# Antibody substitutions at the NUDT15 interface

An aspartate on a strand of the nucleotide triphosphate diphosphatase NUDT15 marks this site, offering its carboxylate to the antibody amid aromatic and aliphatic side chains. The binder is an antibody Fv. All structures and outcomes here come from computation, not from measurement.

Target sequence: MADAEHENGFDVELRPKVGVGVFIISPDHPNCVLIGLRNGSRTGKLYGLPGGHLEFGEEWNECAVREVQEETGLRLTRVDFATVVNVVWREHNLHYVDIMMLGVVNRGCEPQNLEPDKCEGWQWCDWDNFPAPGELFLPLKLVREQGFNPFRTKSTDEL

Starting design: VH: QVQLQESGPGLVKPSETLSVTCTVSGGSSSISDYSWGWIRQPPGKGLEWIGSIIYKKITTYNPSLKSRVTISVDTSKNQFSLKLSSVTAADTAVYYCARSSHPVSDDDYYRRKDSFDHWGQGTLVTVSS VL: DIQMTQSPSTLSASVGDSVTITCRASQSVFRSLAWYQQKPGKAPKLLIYKAFFLQSGVPSRFSGSGSGTEFTLTISSLQPDDFATYYCQQYFRSPRTFGQGTKLEIK

This is the structural model for those sequences.
């Protein structure tokens, strides 16, 4: 019944939503991406990337910059496309197309937790010493299961 | 068409607690399906956001008022309320309740921040001896 | 806190004129900006959200533009009903903050 009250009111046919997640990397934290423990009432607490909804008329890199600044205060110096994940989460009746971007910060830049009600804090996490799959927010779990590695792209070879 | 109406005492003594209730009626909106806010406007002055609530998920308050403010919901009456403690003359204002432009989903995958598209008519609360 | 500054504070114009009101943010709010109209003794009314989308029922003579730190509300071909006070509001970061208002008066 609550699902019938989606965007722009009532009785809209269900459609997948589009989001942007960001792999944030730093020269101060080699081989690490930024993750945080999400406070999800239906999903429980799961580690995820900074991210949010792609808004109407917003470019993917704009969304990445906006969401990262909103949640962490970090300013990205470069934003590149990384991958796309089709997230069908039947247990929670959720469907997202998540566009994953790769963002780089300058030396000396560290995240703040600017939305502490959504996330318990941000930590740099070594890609090769990552939380167990059952601890990951579904898009992050799927990206890893697909074999994607943010440190094996042309954009990251120089870090 | 959703309707919002503020009610409460128009006069409050200094050091006491200001209390205003917003009653939501009309339309098909349930109070649990939206984000709801309180905004105030001192006479002849601009608007100040007090806080917002998504029932059973999150309440956010303006840091300038956080130590004195509580927002609560009564789903059985489709109402939400503002309490502001230890008031002074500076708290004299018209108090508005408002609804977010779009519904929120329970435990949404990504949370949406939003503008306020429906407002109550406002109620003046005067703090005076 | 993100400070929102409107200019001008007061604007005089005639029916049929076009006017522009500016809103500046102390830091980027991206496109998370709304414009409200308020008449004396009445609640604010949402005109524009996400910097440039018209709220349902708002006449097309209202338009918004901008992103980041600089925003404008334009009202073309002013009507008598448009003489009011206008507020911008950012909803990018808590606390949500409003501009100080721009009063549009009949010349």
């Amino acid at each position: 019944m609550a699902d019938a009250e989606h965007e722009n009111g009532f009785d809209v046919e269900l459609r997948p939503k589009v989001g942007v997640g960001v792999f944030i990397i730093s020269p101060d934290h080699p081989n690490c991406v930024l993750i945080g423990l999400r406070n999800g009432s239906r999903t429980g607490k799961l580690y995820g990337l900074p991210g949010g909804h792609l808004e109407f008329g917003e470019e993917w890199n704009e969304c990445a910059v906006r969401e990262v600044q909103e949640e962490t205060g970090l300013r990205l110096t470069r934003v590149d496309f990384a991958t796309v994940v089709n997230v069908v989460w039947r247990e929670h009746n959720l469907h997202y197309v998540d566009i994953m971007m790769l963002g780089v910060v300058n030396r000396g830049c560290e995240p703040q937790n600017l939305e502490p009600d959504k996330c318990e804090g941000w930590q740099w996490c070594d890609w090769d010493n990552f939380p167990a799959p059952g601890e990951l927010f579904l898009p992050l779990k799927l990206v890893r299961e697909q074999g994607f590695n943010p440190f094996r792209t042309k954009s990251t070879d120089e870090l | 068409q959703v309707q919002l109406q503020e009610s409460g005492p128009g006069l409050v003594k200094p050091s006491e607690t200001l209390s205003v209730t917003c009653t939501v009626s009309g339309g098909s909106s349930s109070i649990s399906d939206y984000s709801w806010g309180w905004i105030r406007q001192p006479p002849g002055k601009g608007l100040e956001w007090i806080g917002s609530i998504i029932y059973k998920k999150i309440t956010t308050y303006n840091p300038s008022l956080k130590s004195r403010v509580t927002i609560s919901v009564d789903t059985s009456k489709n109402q939400f309320s503002l309490k502001l403690s230890s008031v002074t003359a500076a708290d004299t204002a018209v108090y508005y309740c408002a609804r977010s432009s779009h519904p929120v989903s329970d435990d949404d995958y990504y949370r949406r921040k939003d503008s306020f598209d429906h407002w109550g008519q406002g109620t003046l609360v005067t703090v005076s001896s | 806190d993100i400070q929102m500054t409107q200019s001008p504070s007061t604007l005089s114009a005639s029916v049929g004129d076009s006017v522009t009101i500016t809103c500046r943010a102390s830091q980027s709010v991206f496109r998370s900006l709304a414009w409200y109209q308020q008449k004396p003794g009445k609640a604010p009314k949402l005109l524009i959200y996400k910097a440039f989308f018209l709220q349902s029922g708002v006449p097309s003579r209202f338009s918004g533009s901008g992103s980041g730190t600089e925003f404008t509300l334009t009202i073309s071909s002013l009507q008598p009903d448009d003489f009011a006070t206008y507020y911008c509001q950012q909803y990018f970061r808590s606390p949500r903050t409003f501009g100080q208002g721009t009063k549009l008066e009949i010349k």

Numbering runs sequentially along each chain and follows no antibody scheme. Binder residues are labelled heavy or light, and all others belong to the target. Each trial modifies the incumbent, the best design so far.

## Trial 1

Heavy Arg112→Asp in CDR-H3 and light Phe53→Trp in CDR-L2 are together predicted to be helpful. The arginine has no stable partner, whereas the aspartate rests against His53 and hydrogen-bonds to it, despite the like charge of nearby Glu55. The tryptophan keeps the aromatic contact with Phe56. Elsewhere, heavy Arg111 gains a backbone hydrogen bond to Lys118, and light Arg93 loses its bond to the Glu70 backbone. Neither substitution can be credited alone, and both carry forward.

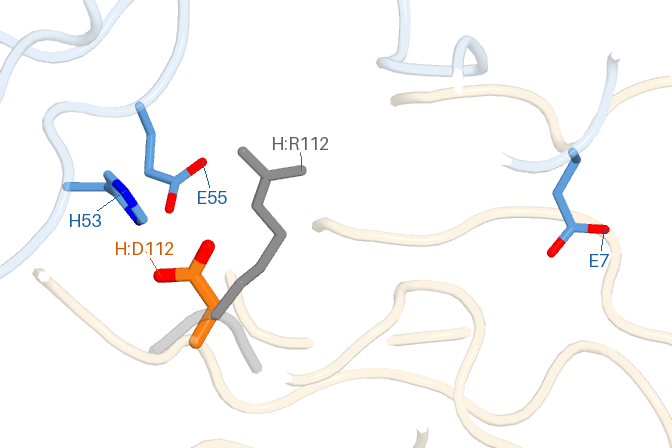
Heavy Arg112→Asp near His53 and Glu55, with the old side chain gray, the new one orange and target residues blue. Only one of the repeated predictions is pictured each time, with dashes for its possible hydrogen bonds; the discussion ignores those that don't recur across predictions.

## Trial 2

With heavy Lys57→Asp and heavy Val104→Asp, the modelled interaction gets weaker. The first position, in CDR-H2, has no lasting contact either way, while the second, in CDR-H3, gains packing and a backbone hydrogen bond with Lys17. The contacts do not explain the decline, and the incumbent stays.

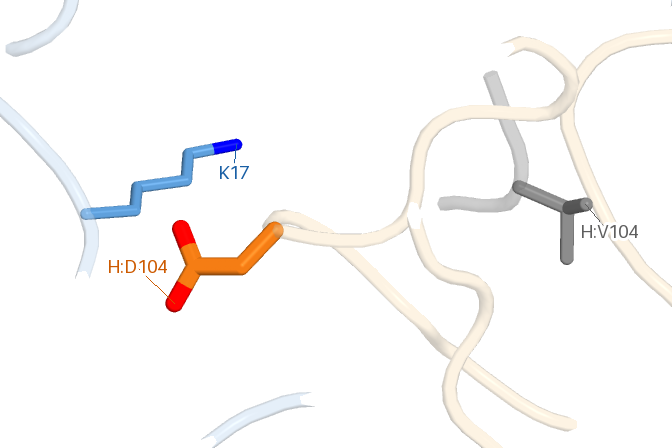
Heavy Val104→Asp beside target Lys17, with the old binder laid onto the new pose.

## Trial 3

The design with heavy Ser105→Pro, heavy Asp106→Arg and light Arg93→Gln is superior by the score. In CDR-H3, the proline only grazes Lys17, and the aspartate's hydrogen bonds to Ser41 give way to a marginal contact with Arg42. In CDR-L3, glutamine preserves the bond to the Gln69 backbone without a charge. These contacts leave the gain unexplained, although proline may stiffen the loop. All three substitutions join the incumbent.

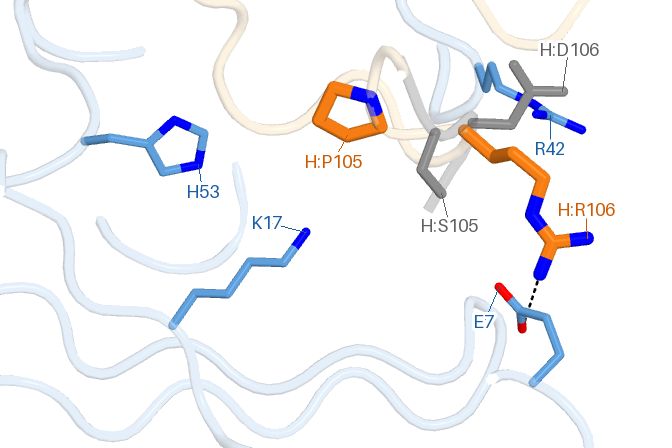
Heavy Asp106→Arg and Ser105→Pro near target Lys17 and Arg42, with the old binder laid onto the new pose.

## Trial 4

Heavy Tyr110→Thr, heavy Arg111→Phe and light Phe92→Ile are predicted to be very harmful as a set. In the incumbent, heavy Tyr110 lies against Gly19, Gly51, Gly52, His53 and Tyr96 and hydrogen-bonds to Asp98. Heavy Arg111 forms a salt bridge with Asp117, and light Phe92 meets Gln69 and Glu70. The variant has no reliable placement, plausibly because threonine lacks the reach and phenylalanine the charge.

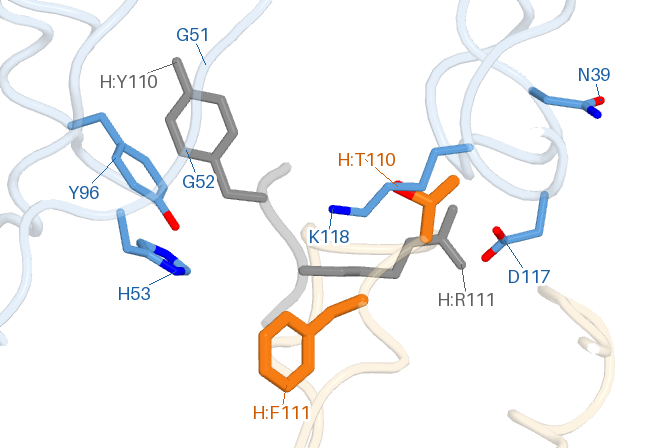
Heavy Tyr110→Thr and Arg111→Phe, laid onto the earlier pose near target Tyr96 and Asp117.

## Trial 5

After heavy Tyr109→His, light Phe30→Trp and light Phe92→Tyr, the modelled interaction gets much weaker. Heavy Tyr109 occupies a pocket lined by Val87, Trp89, Leu94, Tyr96, Phe137 and Pro139, and bonds to Asp98. The smaller histidine keeps the backbone bond to Arg38 but touches only Arg38, Leu46 and Phe137, and the binder shifts. Light Trp30 loses Gln69, while light Tyr92 gains bonds to the Arg66 and Glu70 backbones. Vacating the pocket probably outweighs such gains.

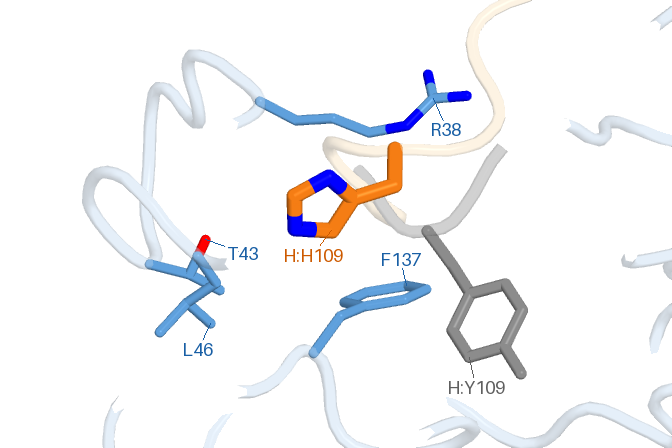
Heavy Tyr109→His near target Arg38, Leu46 and Phe137, with the old binder laid onto the new pose.

## Trial 6

Combining heavy Tyr110→Asn, heavy Asp112→Glu and light Phe92→His is far inferior by the score. No dependable pose emerges. Asparagine removes the ring lying on the target's glycines, glutamate lengthens the side chain bonded to His53, and histidine makes the Gln69 and Glu70 partner more polar. Any of these could contribute.

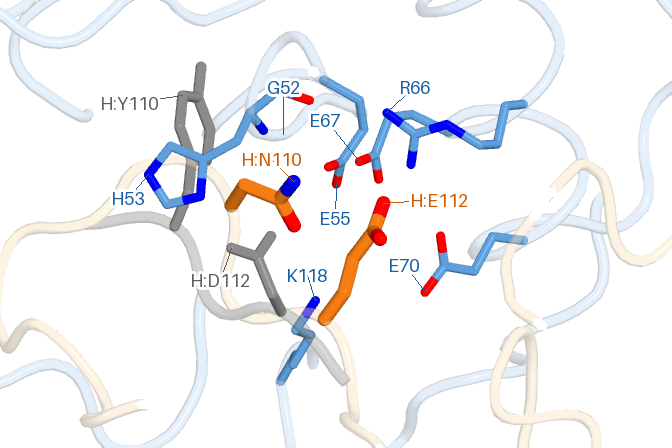
Heavy Tyr110→Asn and Asp112→Glu, laid onto the earlier pose near target Gly52, His53 and Glu55.

## Trial 7

Heavy Asp108→Asn with heavy Tyr110→His is predicted to be strongly harmful, and the binder's position becomes uncertain. Heavy Asp108 holds Arg38 through its backbone, which asparagine could also do. Suspicion therefore falls more on histidine, which is probably too short to reach Asp98.

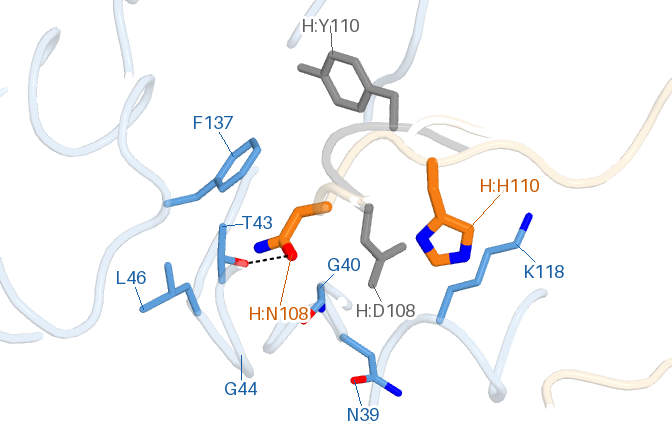
Heavy Tyr110→His and Asp108→Asn with target Asn39, Gly40 and Phe137.

## Trial 8

Heavy Tyr109→Phe, heavy Tyr110→Leu and heavy Lys113→Tyr make the modelled interaction far weaker. They remove the hydroxyls that bond to Asp98 and the positive charge that pairs with Glu70 and Glu115. These polar losses are a likely cause, though the new contacts cannot be assigned with confidence.

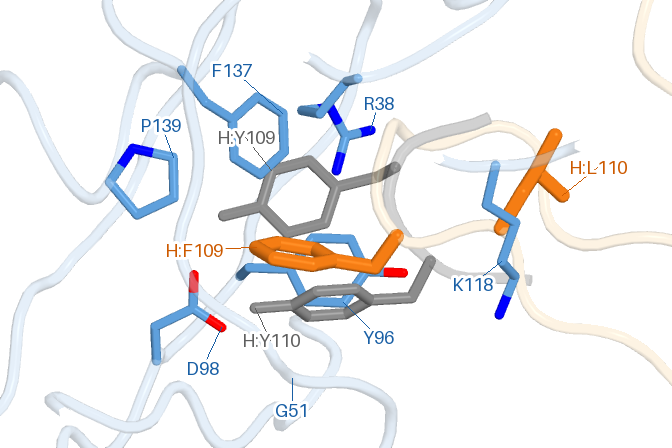
Heavy Tyr109→Phe and Tyr110→Leu, laid onto the earlier pose near target Tyr96, Asp98 and Phe137.

## Trial 9

A variant carrying heavy Arg106→Tyr, heavy Tyr110→His and heavy Arg111→Lys is markedly inferior by the score. It settles into no clear pose. Heavy Arg106 has little contact to lose, but histidine again shortens the Asp98 partner. Lysine, though positive, may not reproduce arginine's hold on both the side chain and backbone of Asp117.

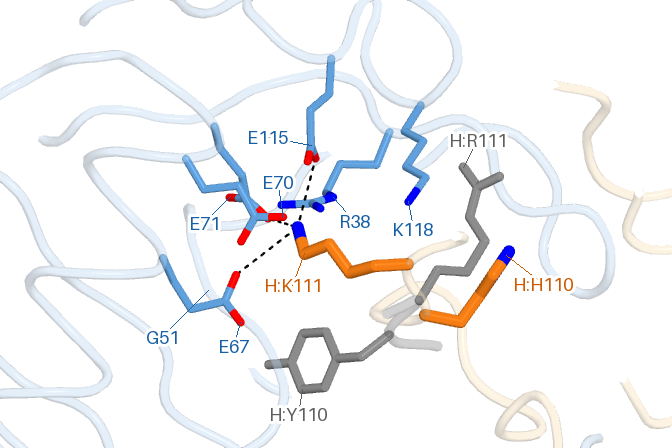
Heavy Arg111→Lys and Tyr110→His with target Gly51, Glu70 and Lys118.

## Trial 10

With heavy Thr60→Ala, heavy Tyr110→Phe and light Phe92→Leu, the modelled interaction gets much weaker. Phenylalanine still lies on Gly51, Gly52, His53 and Tyr96 but loses Gly19 and Asp98, suggesting that a ring without the hydroxyl is not enough. The test is not clean, however. Alanine drops a faint Asp117 contact, leucine meets Arg66 instead of Gln69, heavy Arg111 loses its salt bridge, and light Gln93 loses its bond to Gln69.

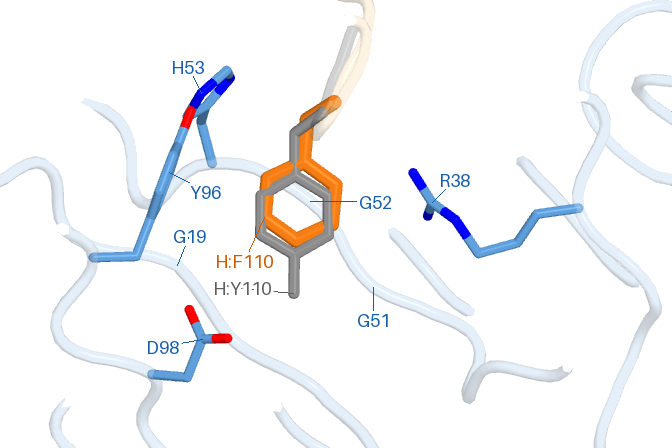
Heavy Tyr110→Phe among target Gly51, Gly52, His53, Tyr96 and Asp98.

## Trial 11

Heavy Arg106→His, heavy Asp112→Ile and light Ser28→Tyr are jointly predicted to be very harmful. No trustworthy arrangement results. Isoleucine's side chain cannot hydrogen-bond to His53, and tyrosine adds bulk in CDR-L1 where serine just brushes Gln69. Either could unsettle the interface.

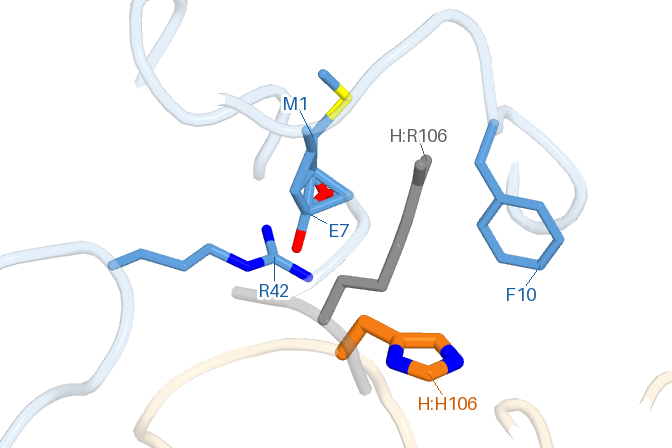
Heavy Arg106→His with target Glu7, Phe10 and Arg42.

## Trial 12

Pairing heavy Tyr110→Asn with light Phe92→Leu is far inferior by the score, and the pose is unresolved. Both substitutions remove flat rings, one from the glycine-lined surface and one from beside Gln69 and Glu70. Asparagine can donate hydrogen bonds, but probably not as far away as Asp98.

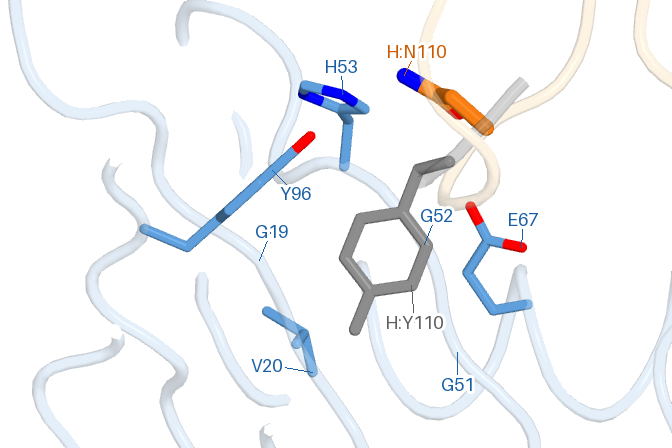
Heavy Tyr110→Asn with target Gly19, Gly51, His53 and Tyr96.

## Trial 13

Heavy Tyr109→Asn, light Phe30→Tyr and light Phe92→Tyr leave the modelled interaction far weaker, with no convincing placement. The light-chain substitutions add hydroxyls to rings resting on the helix from Val65 to Glu70. The more drastic change is asparagine, which seems too small and polar for the pocket around Trp89 and Phe137.

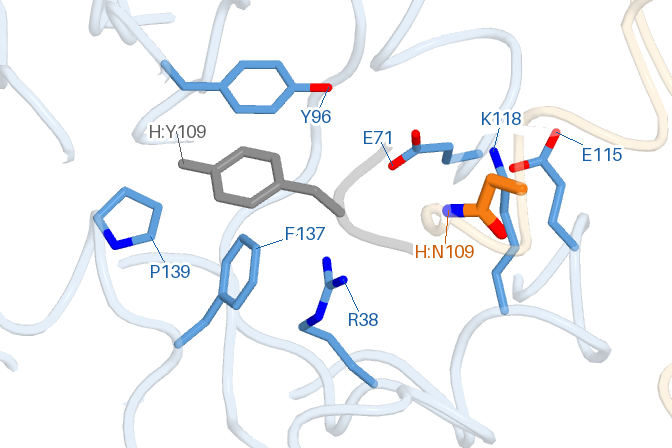
Heavy Tyr109→Asn, laid onto the earlier pose near target Tyr96, Phe137 and Pro139.

## Trial 14

Heavy Asp108→Gly plus heavy Tyr110→Phe is predicted to be severely harmful. The complex cannot be modelled reliably. Glycine may loosen the backbone that holds Arg38, while phenylalanine again lacks a donor for Asp98.

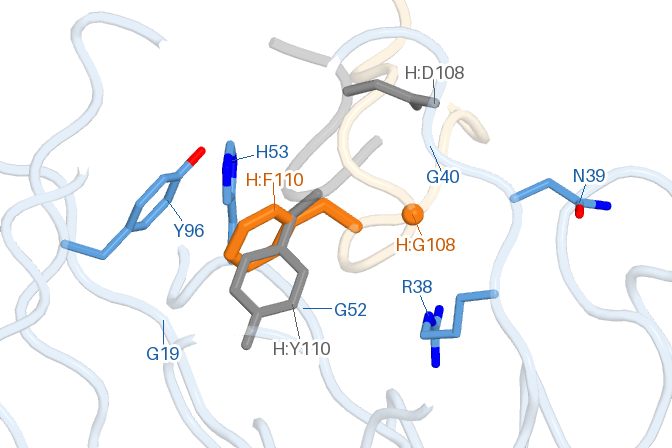
Heavy Tyr110→Phe and Asp108→Gly with target Arg38, His53 and Tyr96.

## Trial 15

The combination of heavy Ser35→Gly, heavy Asp112→Arg and light Trp53→Tyr is greatly inferior by the score. Arginine trades the His53 hydrogen bond for a salt bridge with Glu55, and heavy Arg111 loses its bridge to Asp117. Tyrosine keeps the Phe56 contact, and the CDR-H1 position has no stable contact before or after. Matching the charge of Glu55 apparently does not offset the losses.

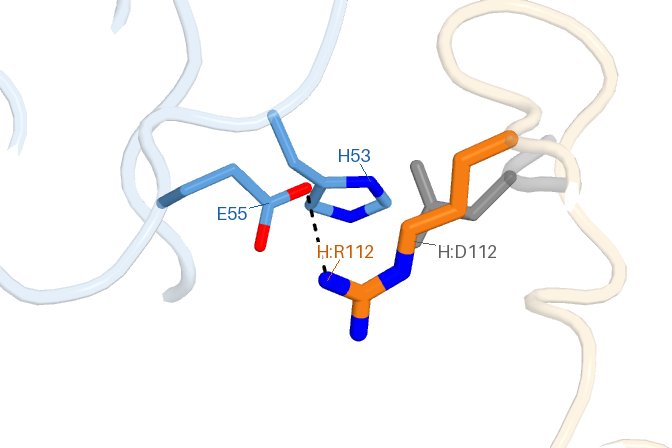
Heavy Asp112→Arg beside target His53 and Glu55.

## Trial 16

With heavy Thr60→Pro, heavy Arg106→Asn and heavy Tyr110→Trp, the modelled interaction gets weaker. Proline gives up a marginal Asp117 contact, and asparagine gains a hydrogen bond to Arg42. Tryptophan loses Gly19 but keeps the Asp98 bond and much of the ring packing. This may be why the decline is milder than in the other trials replacing heavy Tyr110.

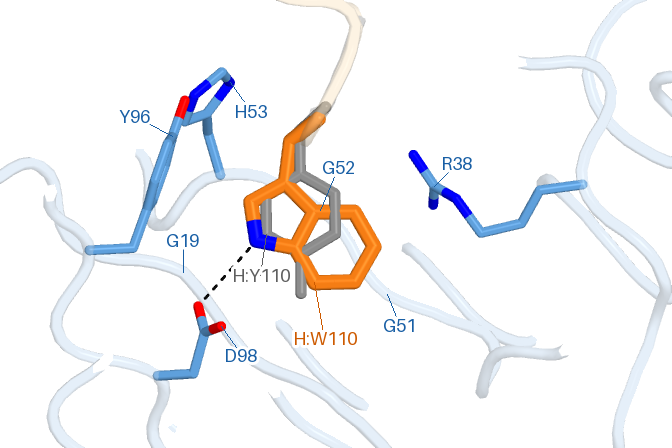
Heavy Tyr110→Trp among target Gly19, His53, Tyr96 and Asp98.

## Trial 17

Heavy Asp108→Trp, heavy Arg111→Gln and light Ser28→Asn are together predicted to be highly harmful. The binding geometry is left in doubt. Glutamine cannot form the Asp117 salt bridge, and tryptophan may crowd the loop near Arg38. The serine has only a faint Gln69 contact to lose.

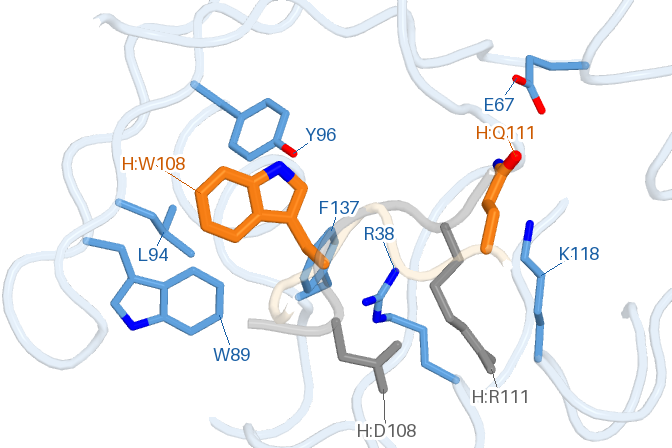
Heavy Asp108→Trp and Arg111→Gln, laid onto the earlier pose near target Arg38, Trp89 and Lys118.

## The final design and what the target favors

The best design is the incumbent from trial 3, far superior to the start by the score and with a confidently predicted interface. It carries heavy Ser105→Pro, heavy Asp106→Arg, heavy Arg112→Asp, light Phe53→Trp and light Arg93→Gln.

Final design: VH: QVQLQESGPGLVKPSETLSVTCTVSGGSSSISDYSWGWIRQPPGKGLEWIGSIIYKKITTYNPSLKSRVTISVDTSKNQFSLKLSSVTAADTAVYYCARSSHPVPRDDYYRDKDSFDHWGQGTLVTVSS VL: DIQMTQSPSTLSASVGDSVTITCRASQSVFRSLAWYQQKPGKAPKLLIYKAFWLQSGVPSRFSGSGSGTEFTLTISSLQPDDFATYYCQQYFQSPRTFGQGTKLEIK

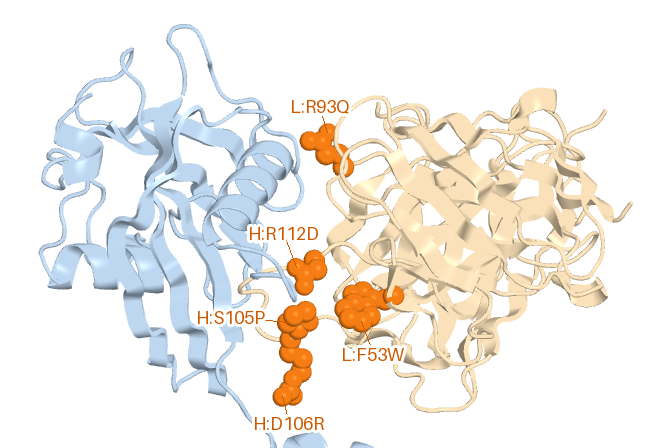
The final complex, with the target pale blue, the binder pale orange and side chains that differ from the start as orange spheres.

Because every trial combines substitutions, preferences at single positions are inferences. The predictions favor an interface carried by CDR-H3, with large aromatic hydrogen-bond donors reaching Asp98: heavy Tyr109 in the hydrophobic pocket and heavy Tyr110 against the glycines. Around them, they favor heavy Arg111 opposite Asp117, heavy Asp112 bonded to His53, and heavy Lys113 paired with Glu70 and Glu115. Light Phe30 and light Phe92 supply rings for the helix, and light Trp53 supplies one for Phe56.

Heavy positions 105 and 106 and light position 93 appear to allow change. The predictions disfavor shrinking either tyrosine, removing its hydroxyl, neutralizing the salt-bridging residues, or giving up His53 for a charge pair with Glu55.